# Design review: an antibody Fv against a Methylobacterium DUF6894 protein

The starting design was an antibody Fv that could not be placed confidently on its target, a DUF6894 domain-containing protein from Methylobacterium. All structures and binding effects described here came from computer prediction rather than laboratory testing.

Target sequence: MGARRYRFHCTDGRDAVFDLSGRLVQRERDLRGFAEQAARALMRGGDAHDAWVGWAVDVYDPLGRRRMTLPFADVPREGR

Starting design: VH: QVQLQQSGAELVRPGTSVKVSCKASGYTFTDYAMEWIKQRPGQGLEWIGVIYTDSGRANYNEKFRVKATLTADKSSSTAYMQLSSLTSDDSAVYFCARYDGDYWGQGTLVTVSA VL: DIVMTQAAPSVPVTPGESVSISCRSSKSLLPSEFFNPFFWFLQRPGQSPQVLIYRISKRYSGVPDRFSGSGSGTAFTLRISRVEAEDVGVYYCMQNMFLPFTFGSGTRLEIK

Computed backbone of the complex, before any changes:
Amino acid sequence: MGARRYRFHCTDGRDAVFDLSGRLVQRERDLRGFAEQAARALMRGGDAHDAWVGWAVDVYDPLGRRRMTLPFADVPREGR
Amino acid sequence: QVQLQQSGAELVRPGTSVKVSCKASGYTFTDYAMEWIKQRPGQGLEWIGVIYTDSGRANYNEKFRVKATLTADKSSSTAYMQLSSLTSDDSAVYFCARYDGDYWGQGTLVTVSA
Amino acid sequence: DIVMTQAAPSVPVTPGESVSISCRSSKSLLPSEFFNPFFWFLQRPGQSPQVLIYRISKRYSGVPDRFSGSGSGTAFTLRISRVEAEDVGVYYCMQNMFLPFTFGSGTRLEIK
């Protein structure tokens, strides 16, 4: 089994940012790292406050099944 | 060579349905979502929706959620859009576009005429 | 829905001059290396739209360097230096961040 294409959609239940291209991911254990990248991309894009309350990354597999939800609040803010 | 080839122009009566096809070649069909866009004569562009060609899931502009149905056939690398209950407001050119808008089909003119 | 406003419906230009086309969004669009929030397209007469600029400021492959995009937040600009006759057409901005994705109303570039 080669890499599979997962999509990392971000939402707070009202608004959403969709990952239409997806990411090739070799192992399911690597999904959290990509989900953290997606969340950081939005949180660092100009707003550094509570604008992201209630947001999460919903990770979908190629069959359209949700494999993971990562709340933005659980994402480490250590950008080094 | 990436190419999106759409089906030909349609002249149809009000109240009927039409199905527009978009055949992809030159890339792995399931690697990219497919978007659909409407352009009425002399008007701007409206986003209809997107189909994720690997899963078959779709997201729609709510304006089009009842009007349009997006499907994909992986075996033929073809995306489809069906428009139902046609009215004159549906007369337009319809484009398919690969995600990121980097490749567009040539457009399909749909004319709804009594 | 996010409204994309192109205040100028047309811009006349003399070949060789420079022009700027503006687009404003009703909601902040975030620059991102993960997501692609914003495009500029050109639709020449009788043709499908073609992408010029993605991710606010990045030129798509094959687009001449006289086209440049800039902006952040809610305000975006496409600049065309040394306009050529082949640049005639309608320029659309598009936000690709929040569903439904939405286009500006278009700005027609016309040669005087």
């Amino acid at each position: 089994m080669g890499a599979r294409r997962y999509r990392f959609h971000c939402t707070d239940g009202r608004d959403a940012v969709f990952d239409l291209s997806g990411r090739l991911v070799q192992r399911e254990r690597d999904l959290r790292g990509f989900a953290e990248q997606a969340a950081r991309a939005l949180m660092r894009g100009g707003d550094a406050h509570d604008a992201w309350v209630g947001w999460a990354v919903d990770v979908y597999d190629p069959l359209g099944r949700r494999r993971m939800t990562l709340p933005f609040a659980d994402v480490p803010r250590e950008g080094r | 060579q990436v190419q999106l080839q759409q089906s030909g122009a349609e002249l149809v009566r009000p109240g009927t349905s039409v199905k527009v096809s978009c055949k992809a070649s030159g890339y792995t069909f399931t690697d990219y979502a497919m978007e659909w866009i409407k352009q009425r004569p002399g008007q701007g562009l409206e986003w209809i929706g997107v189909i994720y060609t690997d899963s078959g899931r779709a997201n729609y502009n709510e304006k089009f959620r009842v009007k349009a149905t997006l499907t994909a056939d992986k075996s033929s690398s073809t995306a489809y859009m069906q428009l139902s209950s046609l009215t004159s407001d549906d007369s337009a050119v319809y484009f398919c576009a690969r995600y990121d808008g980097d490749y567009w089909g040539q457009g399909t003119l749909v004319t709804v005429s009594a | 829905d996010i409204v994309m406003t192109q205040a100028a419906p047309s811009v006349p230009v003399t070949p060789g001059e420079s022009v700027s086309i503006s687009c404003r969004s009703s909601k902040s669009l975030l620059p991102s290396e993960f997501f692609n929030p914003f495009f500029w397209f050109l639709q020449r007469p009788g043709q499908s739209p073609q992408v010029l600029i993605y991710r606010i400021s990045k030129r798509y492959s094959g687009v001449p360097d006289r086209f440049s995009g800039s902006g952040s937040g809610t305000a975006f600009t496409l600049r065309i230096s040394r306009v050529e006759a082949e640049d005639v057409g309608v320029y659309y901005c598009m936000q690709n961040m929040f569903l439904p994705f939405t286009f500006g109303s278009g700005t027609r570039l016309e040669i005087k």

Residues are numbered sequentially along each chain, not by an antibody numbering scheme.

## 1. Heavy-chain Tyr99Phe

Following heavy-chain Tyr99Phe, predicted binding was worse than for the starting design, which remained the running best. The change removed a hydroxyl from CDR-H3. Neither version docked convincingly, so contacts could not explain the difference.

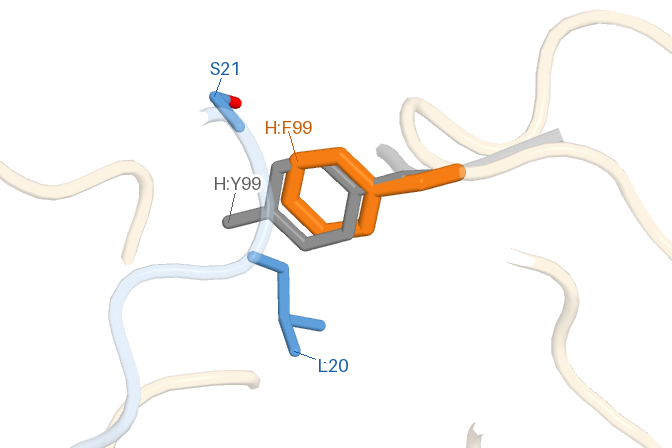
Heavy-chain Tyr99Phe with target Leu20 and Ser21, showing the old side chain in gray, the new one in orange and target residues in blue. Dashes in these pictures mark polar contacts in a single prediction; the description keeps to bonds found in a majority of the models.

## 2. Light-chain Phe34Trp

Light-chain Phe34Trp outperformed the running best in the prediction and was kept. The previously unplaced Fv now had a defined position. The CDR-L1 tryptophan lay against target strand residues Phe8 and Arg23 and helix residues Phe34, Gln37, Ala38 and Ala41, with a backbone hydrogen bond to Arg23. Its larger ring probably bridged strand and helix better than phenylalanine could.

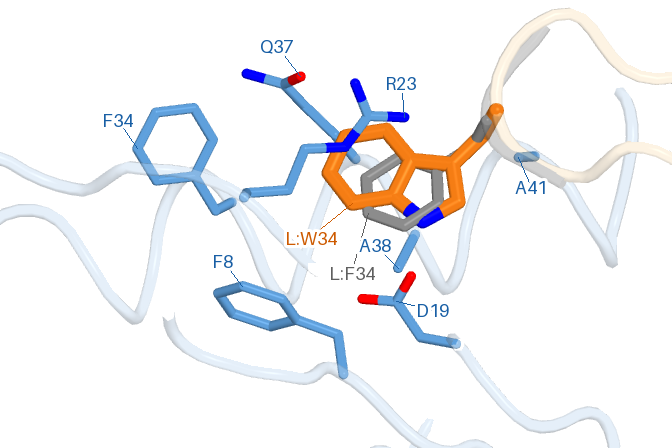
Light-chain Phe34Trp with target Phe8, Arg23, Phe34, Gln37, Ala38 and Ala41.

## 3. Heavy-chain Asp31Trp

The next change was heavy-chain Asp31Trp, and predicted binding declined. The CDR-H1 aspartate had formed a salt bridge with target Arg5; with tryptophan, the complex had no reliable arrangement. The lost charge, the added bulk or both may have been responsible.

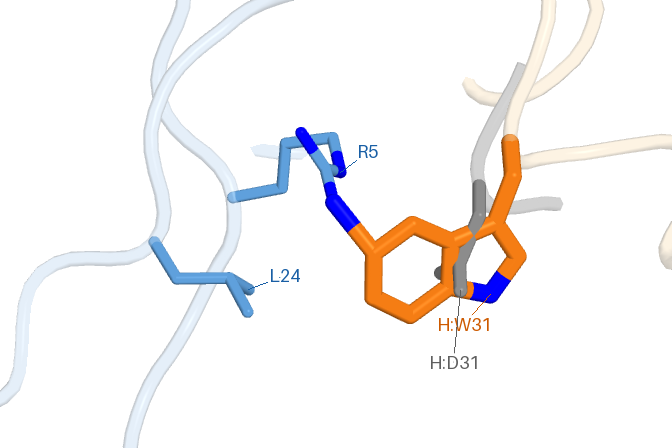
Heavy-chain Asp31Trp with target Arg5 and Leu24.

## 4. Light-chain Trp34Ile

As for light-chain Trp34Ile, the binder was expected to bind far worse. Tryptophan had reached from target Phe8 across to the helix, whereas isoleucine left the docking uncertain, as phenylalanine had. Hydrophobicity alone seemed insufficient, suggesting that this site needed the broad indole ring.

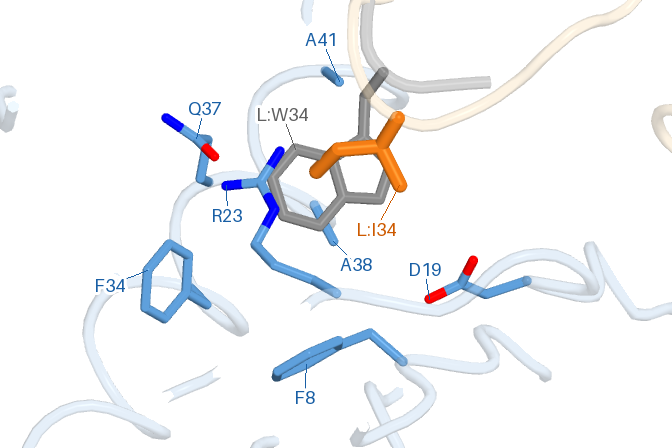
Light-chain Trp34Ile with target Phe8, Arg23, Phe34, Gln37, Ala38 and Ala41.

## 5. Heavy-chain Tyr99Arg

After heavy-chain Tyr99Arg, modelled binding was about equal to that of the running best, and tyrosine stayed. Both side chains rested against target Leu20 and Ser21. Arginine added a hydrogen bond to Ser21, but heavy-chain Arg57 lost one to the backbone of target Gly64, perhaps offsetting the gain.

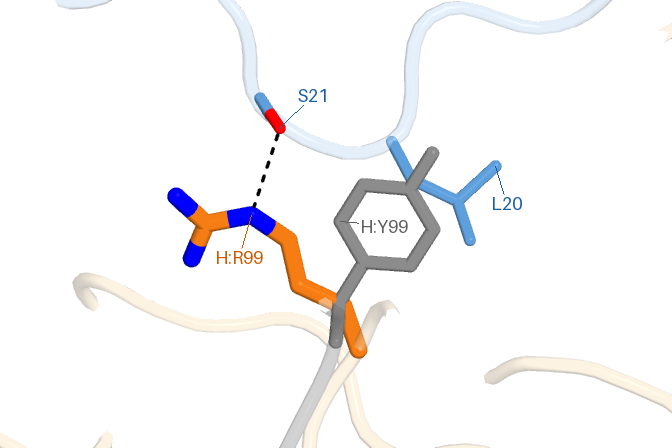
Heavy-chain Tyr99Arg with target Leu20 and Ser21.

## 6. Light-chain Phe98Gly

Light-chain Phe98Gly fell far short of the running best in predicted binding. The CDR-L3 ring had covered target Val17, and without it the Fv had no dependable placement. Glycine removed a hydrophobic contact and may also have loosened the loop.

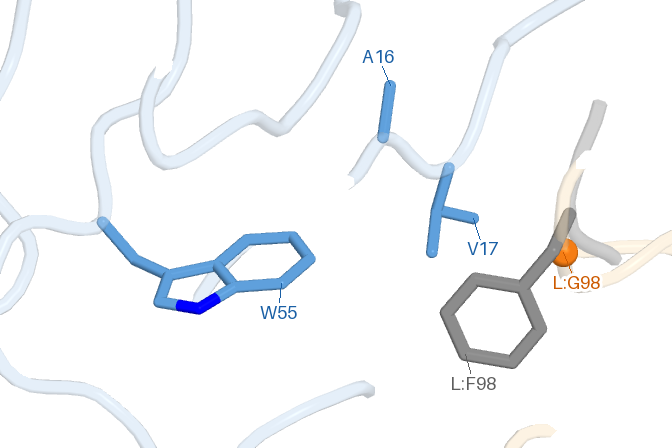
Light-chain Phe98Gly with target Ala16, Val17 and Trp55.

## 7. Heavy-chain Tyr52Phe

The change to heavy-chain Tyr52Phe improved computed binding and was carried forward. The CDR-H2 ring kept its contacts with target Arg7, His9 and Leu20 and added Phe18, although light-chain Leu30 lost touch with target Leu42. Removing the hydroxyl plausibly let the ring settle against the nonpolar side chains.

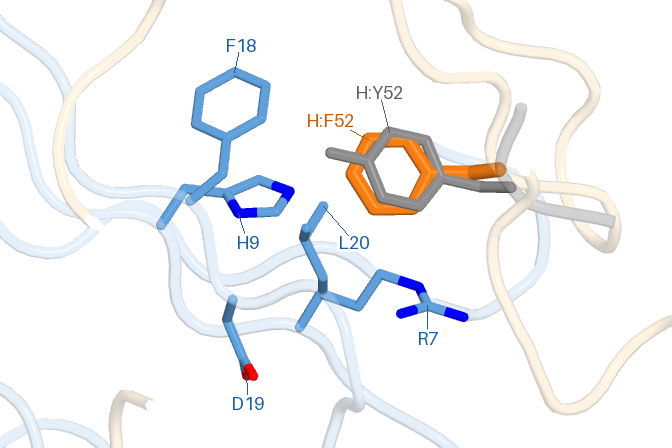
Heavy-chain Tyr52Phe with target Arg7, His9, Phe18 and Leu20.

## 8. Light-chain Asn96Phe

With light-chain Asn96Phe, the binder was predicted to end up binding worse. The CDR-L3 asparagine had only grazed target Leu20, while phenylalanine pressed against it, and light-chain Phe35 gained target Cys10. However, heavy-chain Ser55 and Arg57 lost their hydrogen bonds to the backbone of target Pro62 and Gly64, respectively. The extra bulk may have shifted the Fv away from that loop.

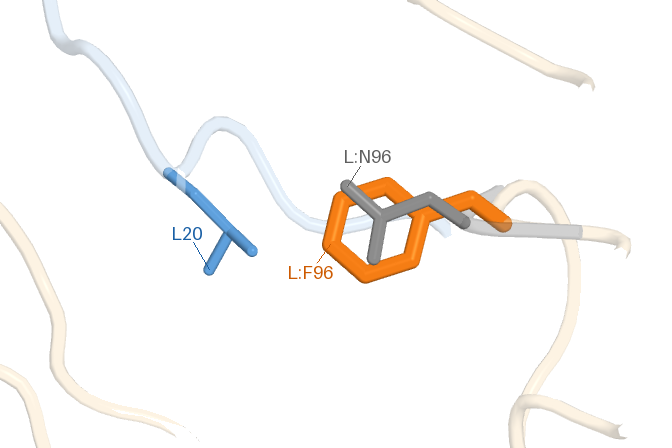
Light-chain Asn96Phe with target Leu20.

## 9. Heavy-chain Ser55Met

Following heavy-chain Ser55Met, expected binding was weaker than for the running best. The CDR-H2 serine had touched target Leu63 and made a backbone-to-backbone hydrogen bond with Pro62. Methionine traded both for contact with target Gly64, which heavy-chain Arg57 no longer touched or hydrogen-bonded.

Light-chain Phe35 gained target Cys10 and Phe18, while light-chain Trp34 lost target Ala41. The longer side chain probably prevented the two backbones from approaching closely.

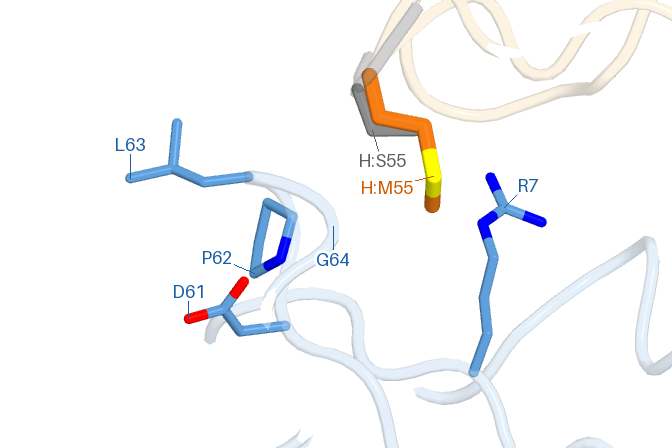
Heavy-chain Ser55Met with target Pro62, Leu63 and Gly64.

## 10. Heavy-chain Ser55Thr

Heavy-chain Ser55Thr underperformed the running best in the model. Like methionine, threonine met target Gly64 instead of Pro62 and Leu63. Light-chain Leu99 also lost its backbone hydrogen bond with target Ala16. Since threonine retains a hydroxyl, serine's advantage seemed to be its small, unbranched shape.

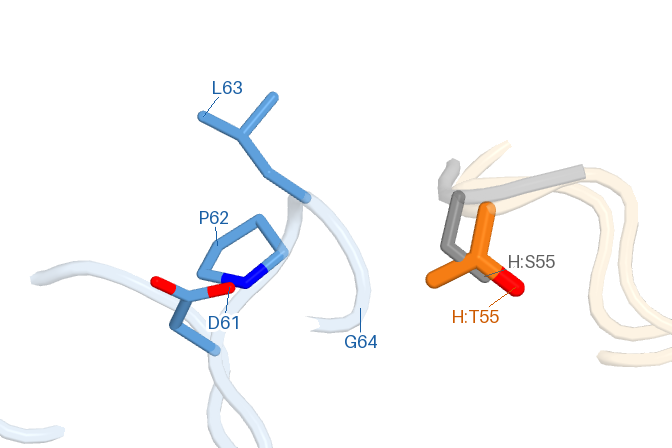
Heavy-chain Ser55Thr with target Pro62, Leu63 and Gly64.

## 11. Heavy-chain Asn59Leu

Heavy-chain Asn59Leu brought a large improvement in predicted binding and became the running best. Both CDR-H2 residues lay against target Phe18, but leucine offered the ring a nonpolar surface in place of an amide, probably a better match.

The wider interface shifted too. Light-chain Leu30 reached target Trp52, light-chain Pro31 met target Gly45, and light-chain Glu33 formed a salt bridge with target Arg44. Heavy-chain Asp31 lost its salt bridge with target Arg5, heavy-chain Phe52 left target Phe18, and light-chain Trp34 left target Ala41. The benefit may therefore have been partly indirect.

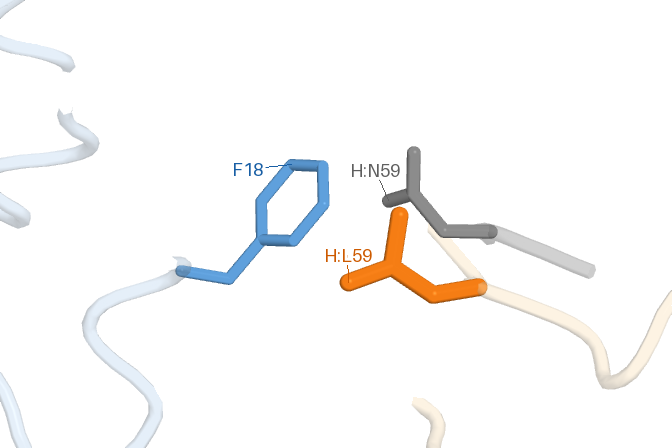
Heavy-chain Asn59Leu with target Phe18.

## 12. Light-chain Phe101Trp

As for light-chain Phe101Trp, computed binding ended up far worse. Both CDR-L3 rings contacted target Leu20, and heavy-chain Asp31 even regained its salt bridge with target Arg5. The contacts did not explain the drop, though the larger ring may have crowded the site.

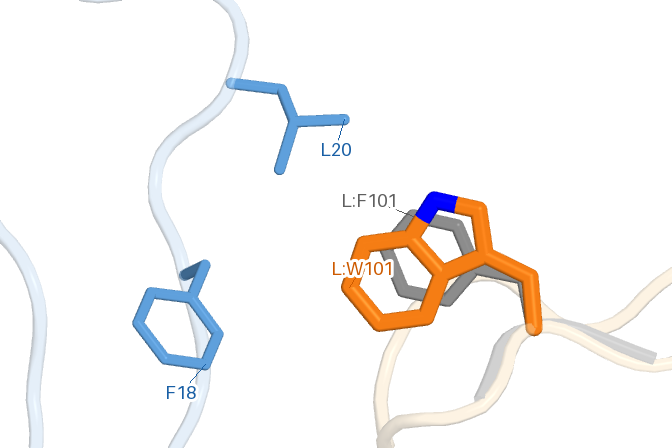
Light-chain Phe101Trp with target Phe18 and Leu20.

## 13. Light-chain Leu30Val

After light-chain Leu30Val, predicted binding was roughly level with the running best, so leucine remained. Valine preserved the CDR-L1 contacts with target Gly45 and Trp52 and added Leu42, while light-chain Glu33 lost its salt bridge with target Arg44. Either aliphatic side chain appeared to suit this patch.

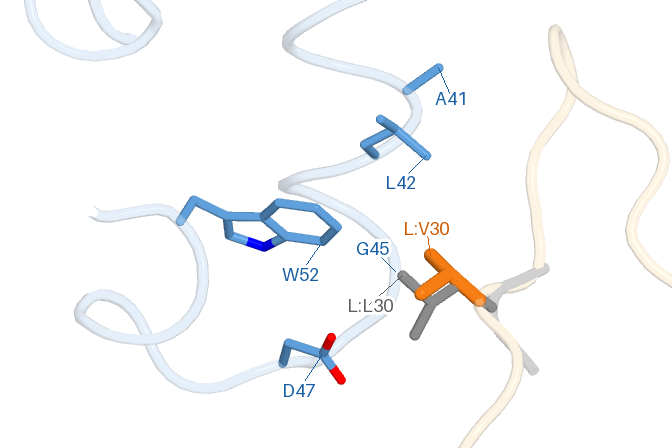
Light-chain Leu30Val with target Leu42, Gly45 and Trp52.

## 14. Light-chain Pro31Arg

Light-chain Pro31Arg about matched the running best in modelled binding and was not kept. Proline had sat against target Gly45, whereas arginine only brushed Ala41 and Gly45. Heavy-chain Asp31 recovered its salt bridge with target Arg5. This CDR-L1 position seemed to contribute little, or its loss was compensated.

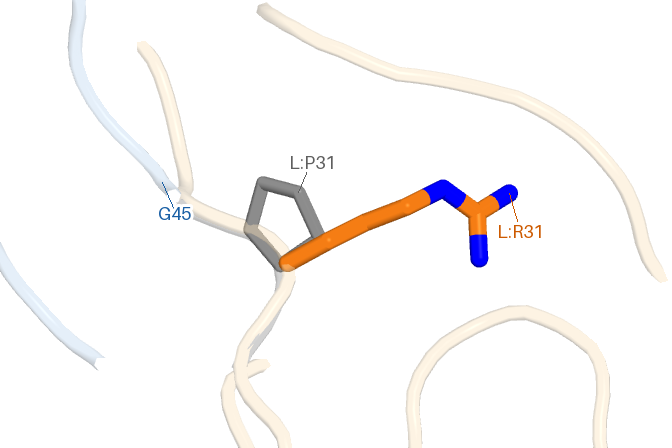
Light-chain Pro31Arg with target Gly45.

## 15. Heavy-chain Gly101Phe

The change to heavy-chain Gly101Phe produced a large decline in predicted binding. The CDR-H3 glycine had made no lasting target contact, yet phenylalanine left the complex without a credible arrangement. The effect was presumably indirect, through loop shape or crowding within the Fv.

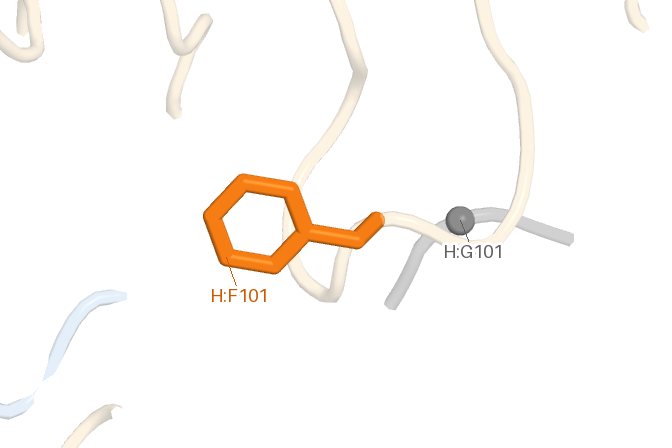
Heavy-chain Gly101Phe, with no target residue close enough to be drawn.

## The final design

The best design came from step 11 and combined light-chain Phe34Trp with heavy-chain Tyr52Phe + Asn59Leu. It had a confidently modelled interface and was predicted to bind far better than the start.

Final design: VH: QVQLQQSGAELVRPGTSVKVSCKASGYTFTDYAMEWIKQRPGQGLEWIGVIFTDSGRALYNEKFRVKATLTADKSSSTAYMQLSSLTSDDSAVYFCARYDGDYWGQGTLVTVSA VL: DIVMTQAAPSVPVTPGESVSISCRSSKSLLPSEWFNPFFWFLQRPGQSPQVLIYRISKRYSGVPDRFSGSGSGTAFTLRISRVEAEDVGVYYCMQNMFLPFTFGSGTRLEIK

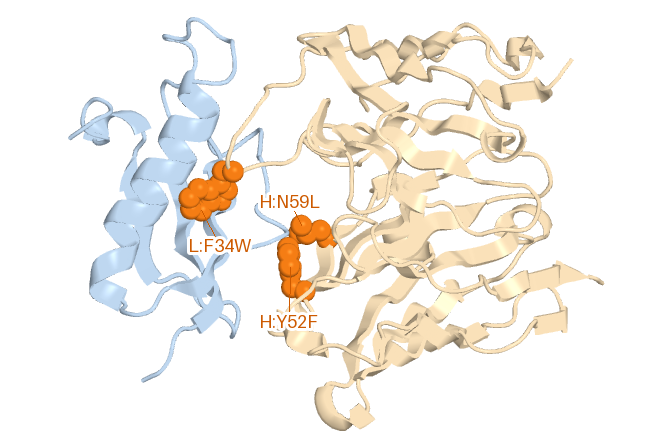
The whole final complex, with the target in pale blue, the binder in pale orange and side chains that differ from the start as orange spheres.

## What the target wants

The predictions favored tryptophan at light-chain position 34, spanning target Phe8, Arg23 and the helix and, in the final model, hydrogen-bonding to Asp19. Its neighbor, light-chain Phe35, covered target Cys10, Val17, Phe18, Asp19, Ala38 and Leu42, but was never varied.

They also favored nonpolar side chains along the target loop from Val17 to Leu20: light-chain Phe98 on Val17, heavy-chain Leu59 on Phe18, and heavy-chain Phe52 and light-chain Phe101 on Leu20. Small residues were preferred at heavy-chain Ser55, beside target Pro62, and at heavy-chain Gly101.

Heavy-chain Asp54 and light-chain Glu33 paired with target Arg7 and Arg44, respectively, though neither was tested directly. Light-chain positions 30 and 31 tolerated valine and arginine, respectively, and heavy-chain position 99 tolerated arginine.

The predictions argued against shrinking light-chain Trp34 or Phe98, and against adding bulk at heavy-chain positions 31, 55 and 101 or light-chain positions 96 and 101.